Biochemist: The target is a DUF1841 family protein from Thermoanaerobacterales: MSNKYLRKSLLQVINNQIRNNDPPCTKQTFERLVKTSYPQKRAKEMIAAVLIEEMFYIMKQNKPFDEESFCKKLNDLG

The starting nanobody, numbered sequentially, is: QVQLQESGGGLVQAGGSLRLSCTYSGQTFSIYAIGWFRQAPGKERETVATINIILGLAQYADAVKGRFTISRDNAKDTVYLEMNSLKPEDTAVYYCASQRFRRSSSPYSNWGQGTQVTVSS

Structural biologist: All structures and binding outcomes here are computed, not measured.

Biochemist: What do the nanobody mutations F29L and F101L do?

Structural biologist: Phe29 in CDR1 touches the target's Asn16 and Asn20, and Phe101 in CDR3 its Val13 and Phe65. The pair is predicted to impair binding greatly. No reliable pose emerges, perhaps because leucine covers less surface than a ring.

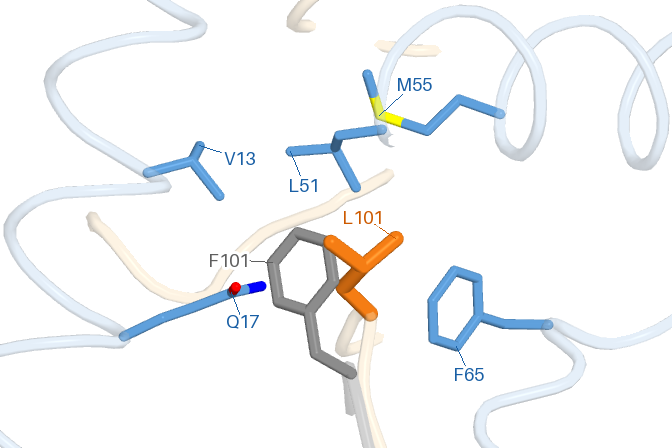
F101L beside target Val13, Met55 and Phe65, with the old side chain gray, the new orange and the target blue. Throughout, dashed lines are the polar contacts of just the one model drawn; some don't hold up in repeat predictions, and the text doesn't count them.

Biochemist: And R102I with P107N?

Structural biologist: In CDR3, Arg102 forms salt bridges with the target's Asp22 and Glu67, while Pro107 rests on its Pro64. Predicted binding is badly impaired. The placement is uncertain, but isoleucine cannot pair with acidic residues.

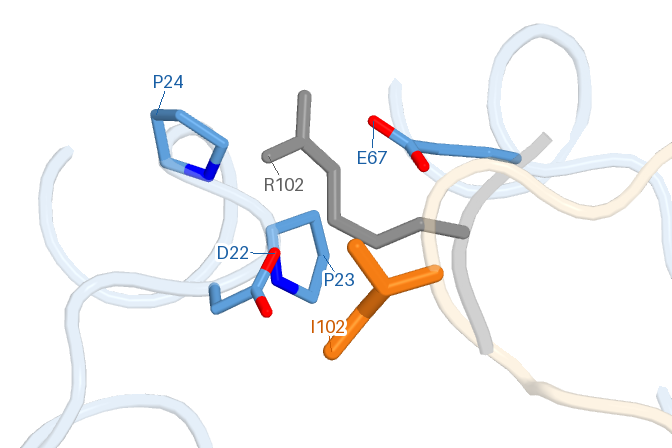
R102I near target Asp22, Pro23 and Glu67.

Biochemist: What about F29S and P107L?

Structural biologist: These replace the rings against the target's Asn16, Asn20 and Pro64. They are predicted to impair binding. Without a dependable pose, lost packing is only a guess.

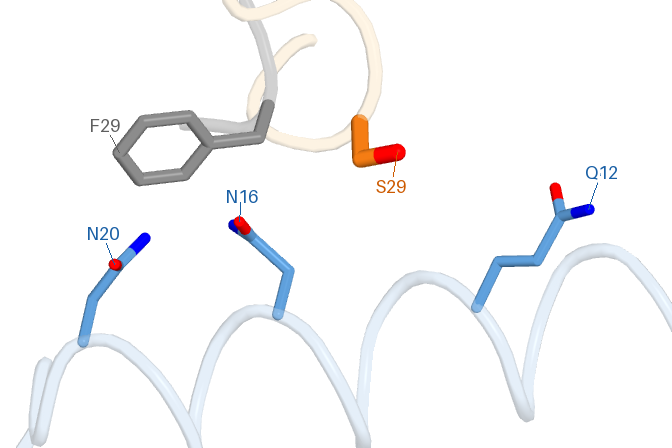
F29S near target Gln12, Asn16 and Asn20.

Biochemist: Suppose F29L comes with G56F?

Structural biologist: Phe29 lies against the target's Asn16 and Asn20; Gly56 in CDR2 has no steady partner. This candidate is predicted to improve binding and becomes the parent. Leu29 meets the target's Gln12 and Asn16, the new ring reaches its Met1, and Phe101 adds its Met55. Extra nonpolar contact may explain the gain.

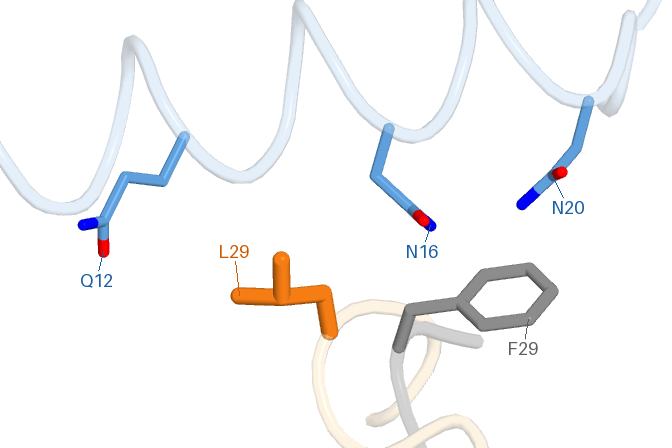
F29L near target Gln12, Asn16 and Asn20.

Biochemist: How do I54V and P107I fare?

Structural biologist: Ile54 in CDR2 touches the target's Met55, and Pro107 its Pro64. The prediction is impaired binding. Both contacts survive, and Val54 adds the target's Leu10, so contacts don't explain it.

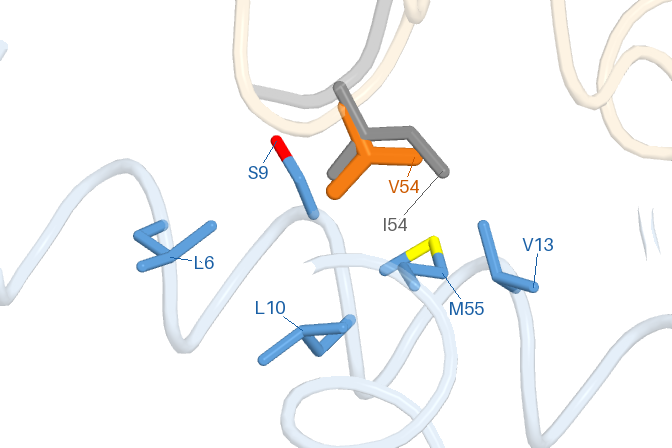
I54V near target Leu10, Val13 and Met55.

Biochemist: And S30G with I54Q?

Structural biologist: Ser30 in CDR1 grazes the target's Asn16, while Ile54 sits on its Met55. Together they are predicted to impair binding severely. No convincing pose results; polar glutamine may suit that greasy patch poorly.

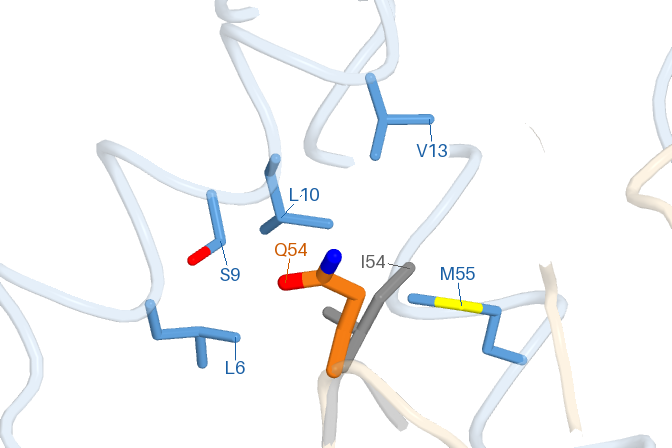
I54Q laid onto the parent's pose, near target Val13 and Met55.

Biochemist: What happens with L29S and F101L?

Structural biologist: Leu29 contacts the target's Gln12 and Asn16, and Phe101 its Val13, Leu51, Met55 and Phe65. A large impairment of binding is predicted. The pose is unresolved, plausibly because both side chains shrink.

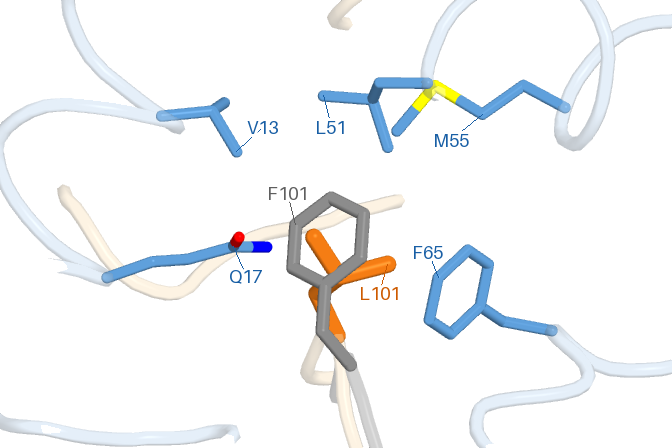
F101L near target Val13, Leu51, Met55 and Phe65.

Biochemist: And Y32F with F101L?

Structural biologist: Tyr32 in CDR1 shares the target's Met55 and Phe65 with Phe101. Again, predicted binding is heavily impaired. There is no trustworthy pose, and the recurring F101L is the likelier cause.

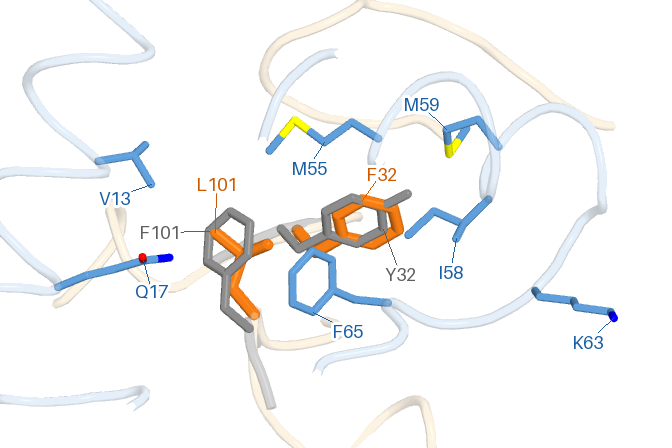
F101L and Y32F near target Val13, Met55, Ile58 and Phe65.

Biochemist: What about N52D and S104D?

Structural biologist: Asn52 in CDR2 leans on the target's Met59; Ser104 in CDR3 has no stable contact. These are predicted to impair binding sharply. The placement is unclear, though burying a charge beside methionine could be costly.

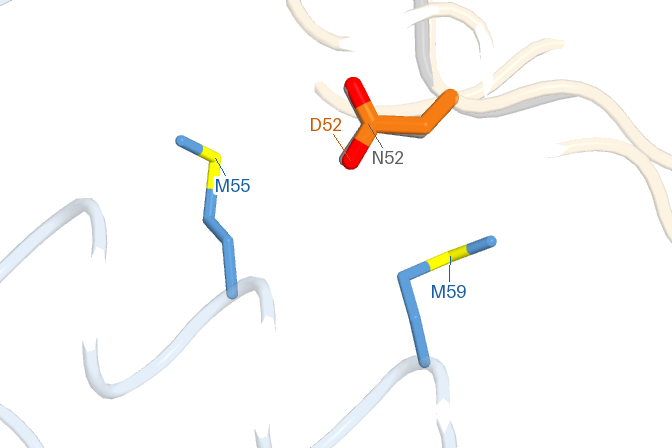
N52D laid onto the parent's pose, near target Met55 and Met59.

Biochemist: How about L29Y with I54V?

Structural biologist: Leu29 touches the target's Gln12 and Asn16, and Ile54 its Met55. Binding is predicted to improve, making this the parent. Tyr29 covers the target's Asn16 and Asn20 and hydrogen-bonds to its Asp22. Val54 touches the target's Val13 and Met55, and its backbone bonds to Ser9 there. The new hydrogen bonds may outweigh contacts lost by the nanobody's Asn52 and Pro107.

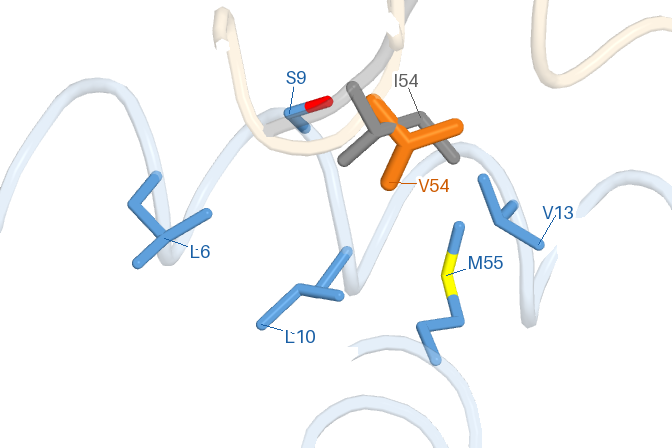
I54V near target Ser9, Val13 and Met55.

Biochemist: And F56G with F101L?

Structural biologist: The nanobody's Phe56 now lies along the target's Met1, Tyr5 and Ser9, while Phe101 occupies its hydrophobic patch around Phe65. The pair is predicted to impair binding greatly. No firm pose remains, possibly because two aromatic anchors go at once.

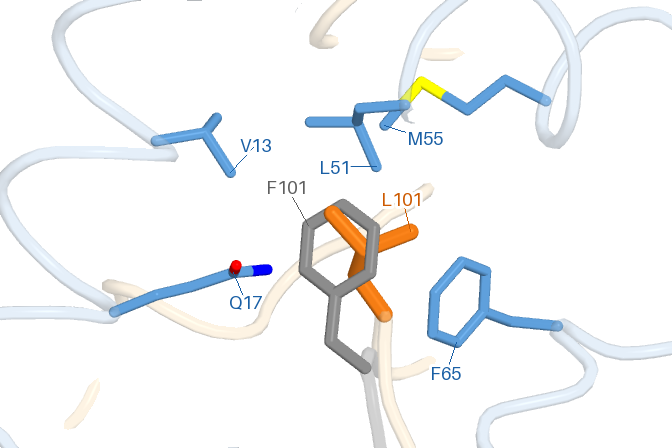
F101L near target Val13, Leu51, Met55 and Phe65.

Biochemist: What do Y32G and L55N do?

Structural biologist: Tyr32 touches the target's Met55, Ile58 and Phe65, bonding to that last residue's backbone. Leu55 in CDR2 meets the target's Ile52, Met55 and Phe56. Predicted binding is severely impaired. The pose is uncertain, but both mutations remove nonpolar surface.

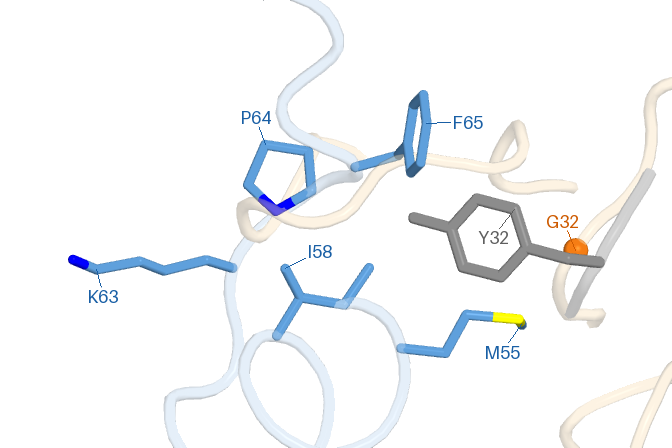
Y32G laid onto the parent's pose, near target Met55, Ile58 and Phe65.

Biochemist: And F56G with S105P?

Structural biologist: The nanobody's Phe56 covers the target's Met1, Tyr5 and Ser9; Ser105 in CDR3 has no lasting partner. This is predicted to impair binding markedly. Neither replacement makes steady contact. Arg102 regains the target's Asp22, but Tyr32 loses its Met55 and Val54 its Ser9. The ring may help seat CDR2, though proline could also distort CDR3.

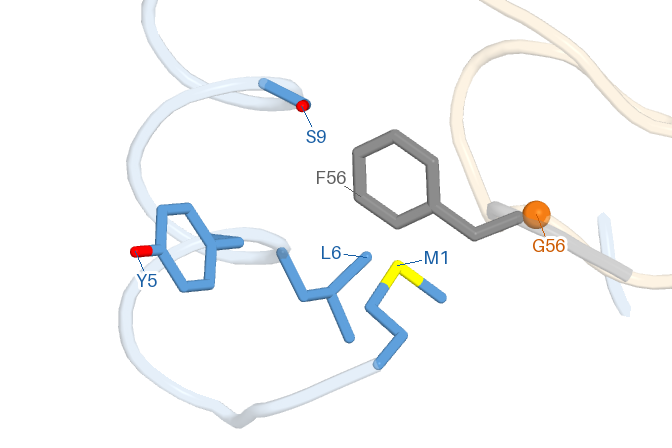
F56G near target Met1, Tyr5 and Ser9.

Biochemist: What about Y32L and L57I?

Structural biologist: Tyr32 contacts the target's Met55, Ile58 and Phe65, and Leu57 in CDR2 its Phe56 and Met59. The candidate is predicted to improve binding and is the new parent. Leu32 keeps the target's Ile58 and Phe65 without the hydrogen bond, and Ile57 keeps both partners. In CDR3, Gln99 bonds to the target's Lys63 backbone, Arg102 pairs with its Asp22, and Pro107 reaches its Asn62. That loop may settle better.

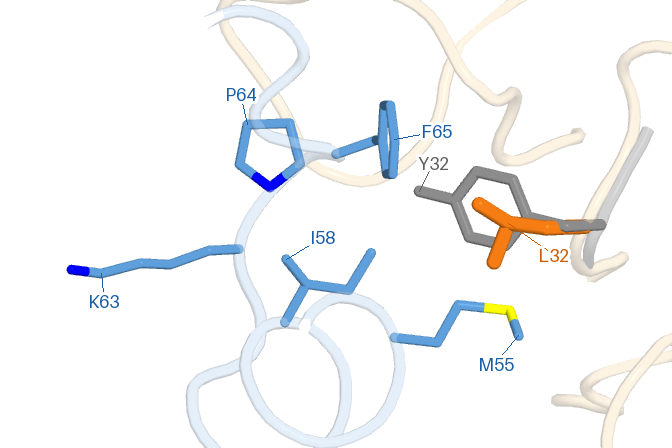
Y32L near target Met55, Ile58 and Phe65.

Biochemist: And Y29F with V54I?

Structural biologist: Tyr29 hydrogen-bonds to the target's Asp22, and Val54's backbone to its Ser9. The predicted impairment of binding is large. Much of the packing persists, but both bonds vanish. Phenylalanine lacks the hydroxyl, and isoleucine may nudge the backbone away.

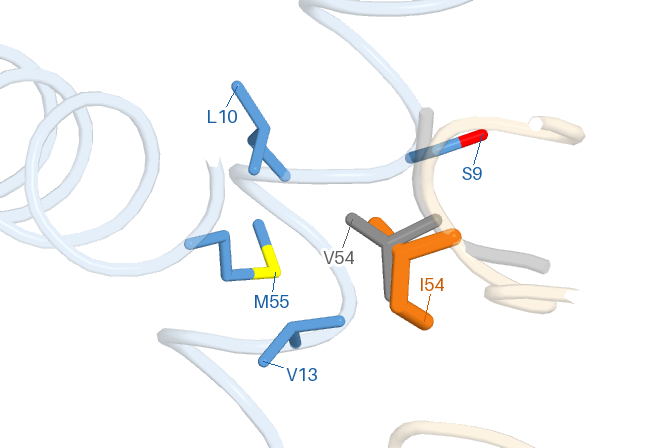
V54I near target Ser9, Val13 and Met55.

Biochemist: How do V54L and R100Y fare?

Structural biologist: Val54 meets the target's Ser9, Val13 and Met55, while Arg100 in CDR3 only brushes its Phe65. They are predicted to impair binding substantially. Tyr100 stays peripheral and Leu54 still packs, but hydrogen bonds to the target's Ser9, Asp22 and Lys63 disappear. New packing elsewhere apparently cannot compensate.

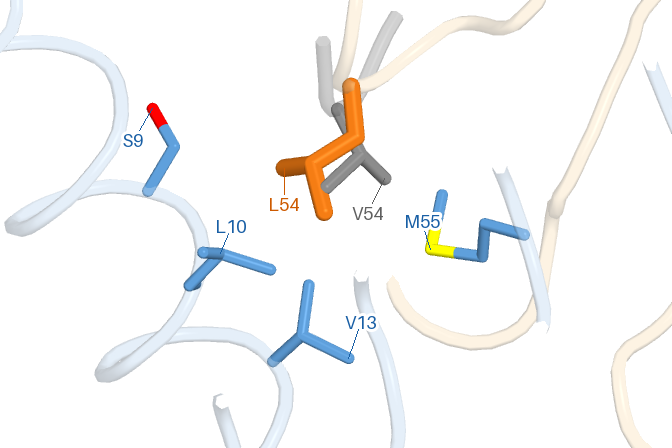
V54L near target Ser9, Val13 and Met55.

Biochemist: What about Y29H and F101N?

Structural biologist: Tyr29 touches the target's Asn16, Asn20 and Asp22, and Phe101 its Val13, Leu51, Met55 and Phe65. Binding is predicted to be strongly impaired. His29 retains the bond to the target's Asp22. Asn101 bonds to that residue's backbone but abandons the target's Val13, Leu51 and Met55, probably the greater cost.

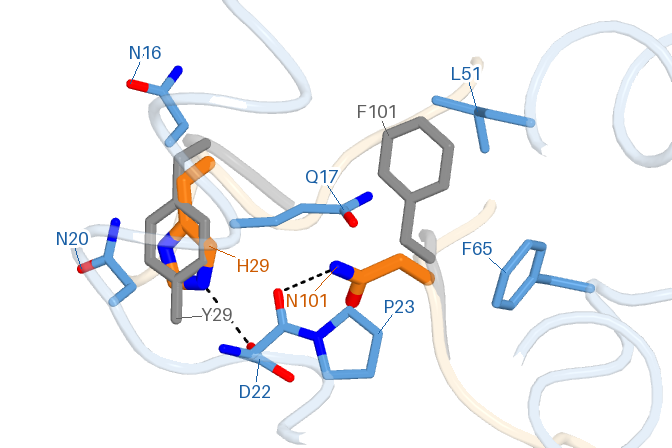
F101N and Y29H near target Asn20, Asp22, Leu51 and Phe65.

Biochemist: And L55P with R102T?

Structural biologist: Leu55 rests on the target's Met55 and Phe56, and Arg102 pairs with its Asp22. These are predicted to impair binding greatly. No credible pose emerges; proline may bend CDR2, and threonine cannot form the salt bridge.

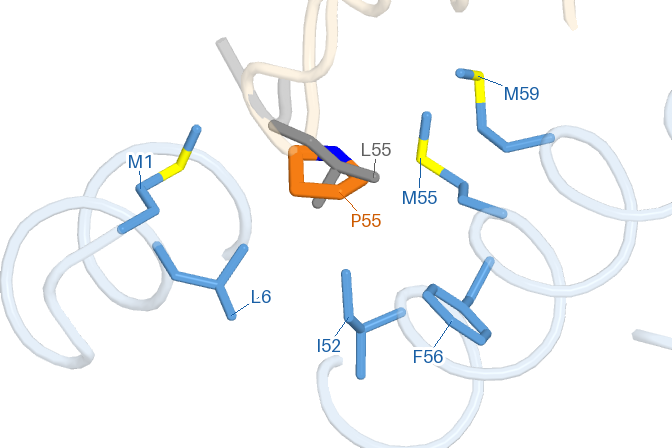
L55P near target Met55, Phe56 and Met59.

Biochemist: Which design is best overall?

Structural biologist: The one carrying F29Y, Y32L, I54V, G56F and L57I, predicted to improve binding greatly over the start, with a confidently modelled interface: QVQLQESGGGLVQAGGSLRLSCTYSGQTYSILAIGWFRQAPGKERETVATINIVLFIAQYADAVKGRFTISRDNAKDTVYLEMNSLKPEDTAVYYCASQRFRRSSSPYSNWGQGTQVTVSS

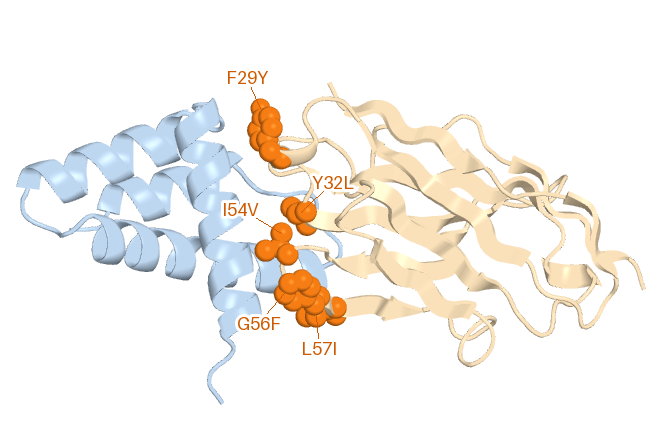
The final complex, target pale blue and nanobody pale orange, with side chains that differ from the start as orange spheres.

Biochemist: What does this target want from a binder?

Structural biologist: Mutations came in pairs, so individual roles are inferred. The predictions favor a hydrophobic center: Phe101 against the target's Val13, Leu51, Met55 and Phe65, Leu32 against its Ile58 and Phe65, and Leu55 and Ile57 along its Met55, Phe56 and Met59. They also favor a ring at 56 beside the target's Tyr5, and compact Val54, whose backbone bonds to its Ser9.

Around that center, they favor Tyr29 and Arg102 engaging the target's Asp22, with Gln99 and Pro107 on its loop around Lys63. They disfavor shrinking Phe101, stripping the side chain from 32 or 56, enlarging Val54, removing Arg102's charge, or putting polar or charged replacements against the hydrophobic surface.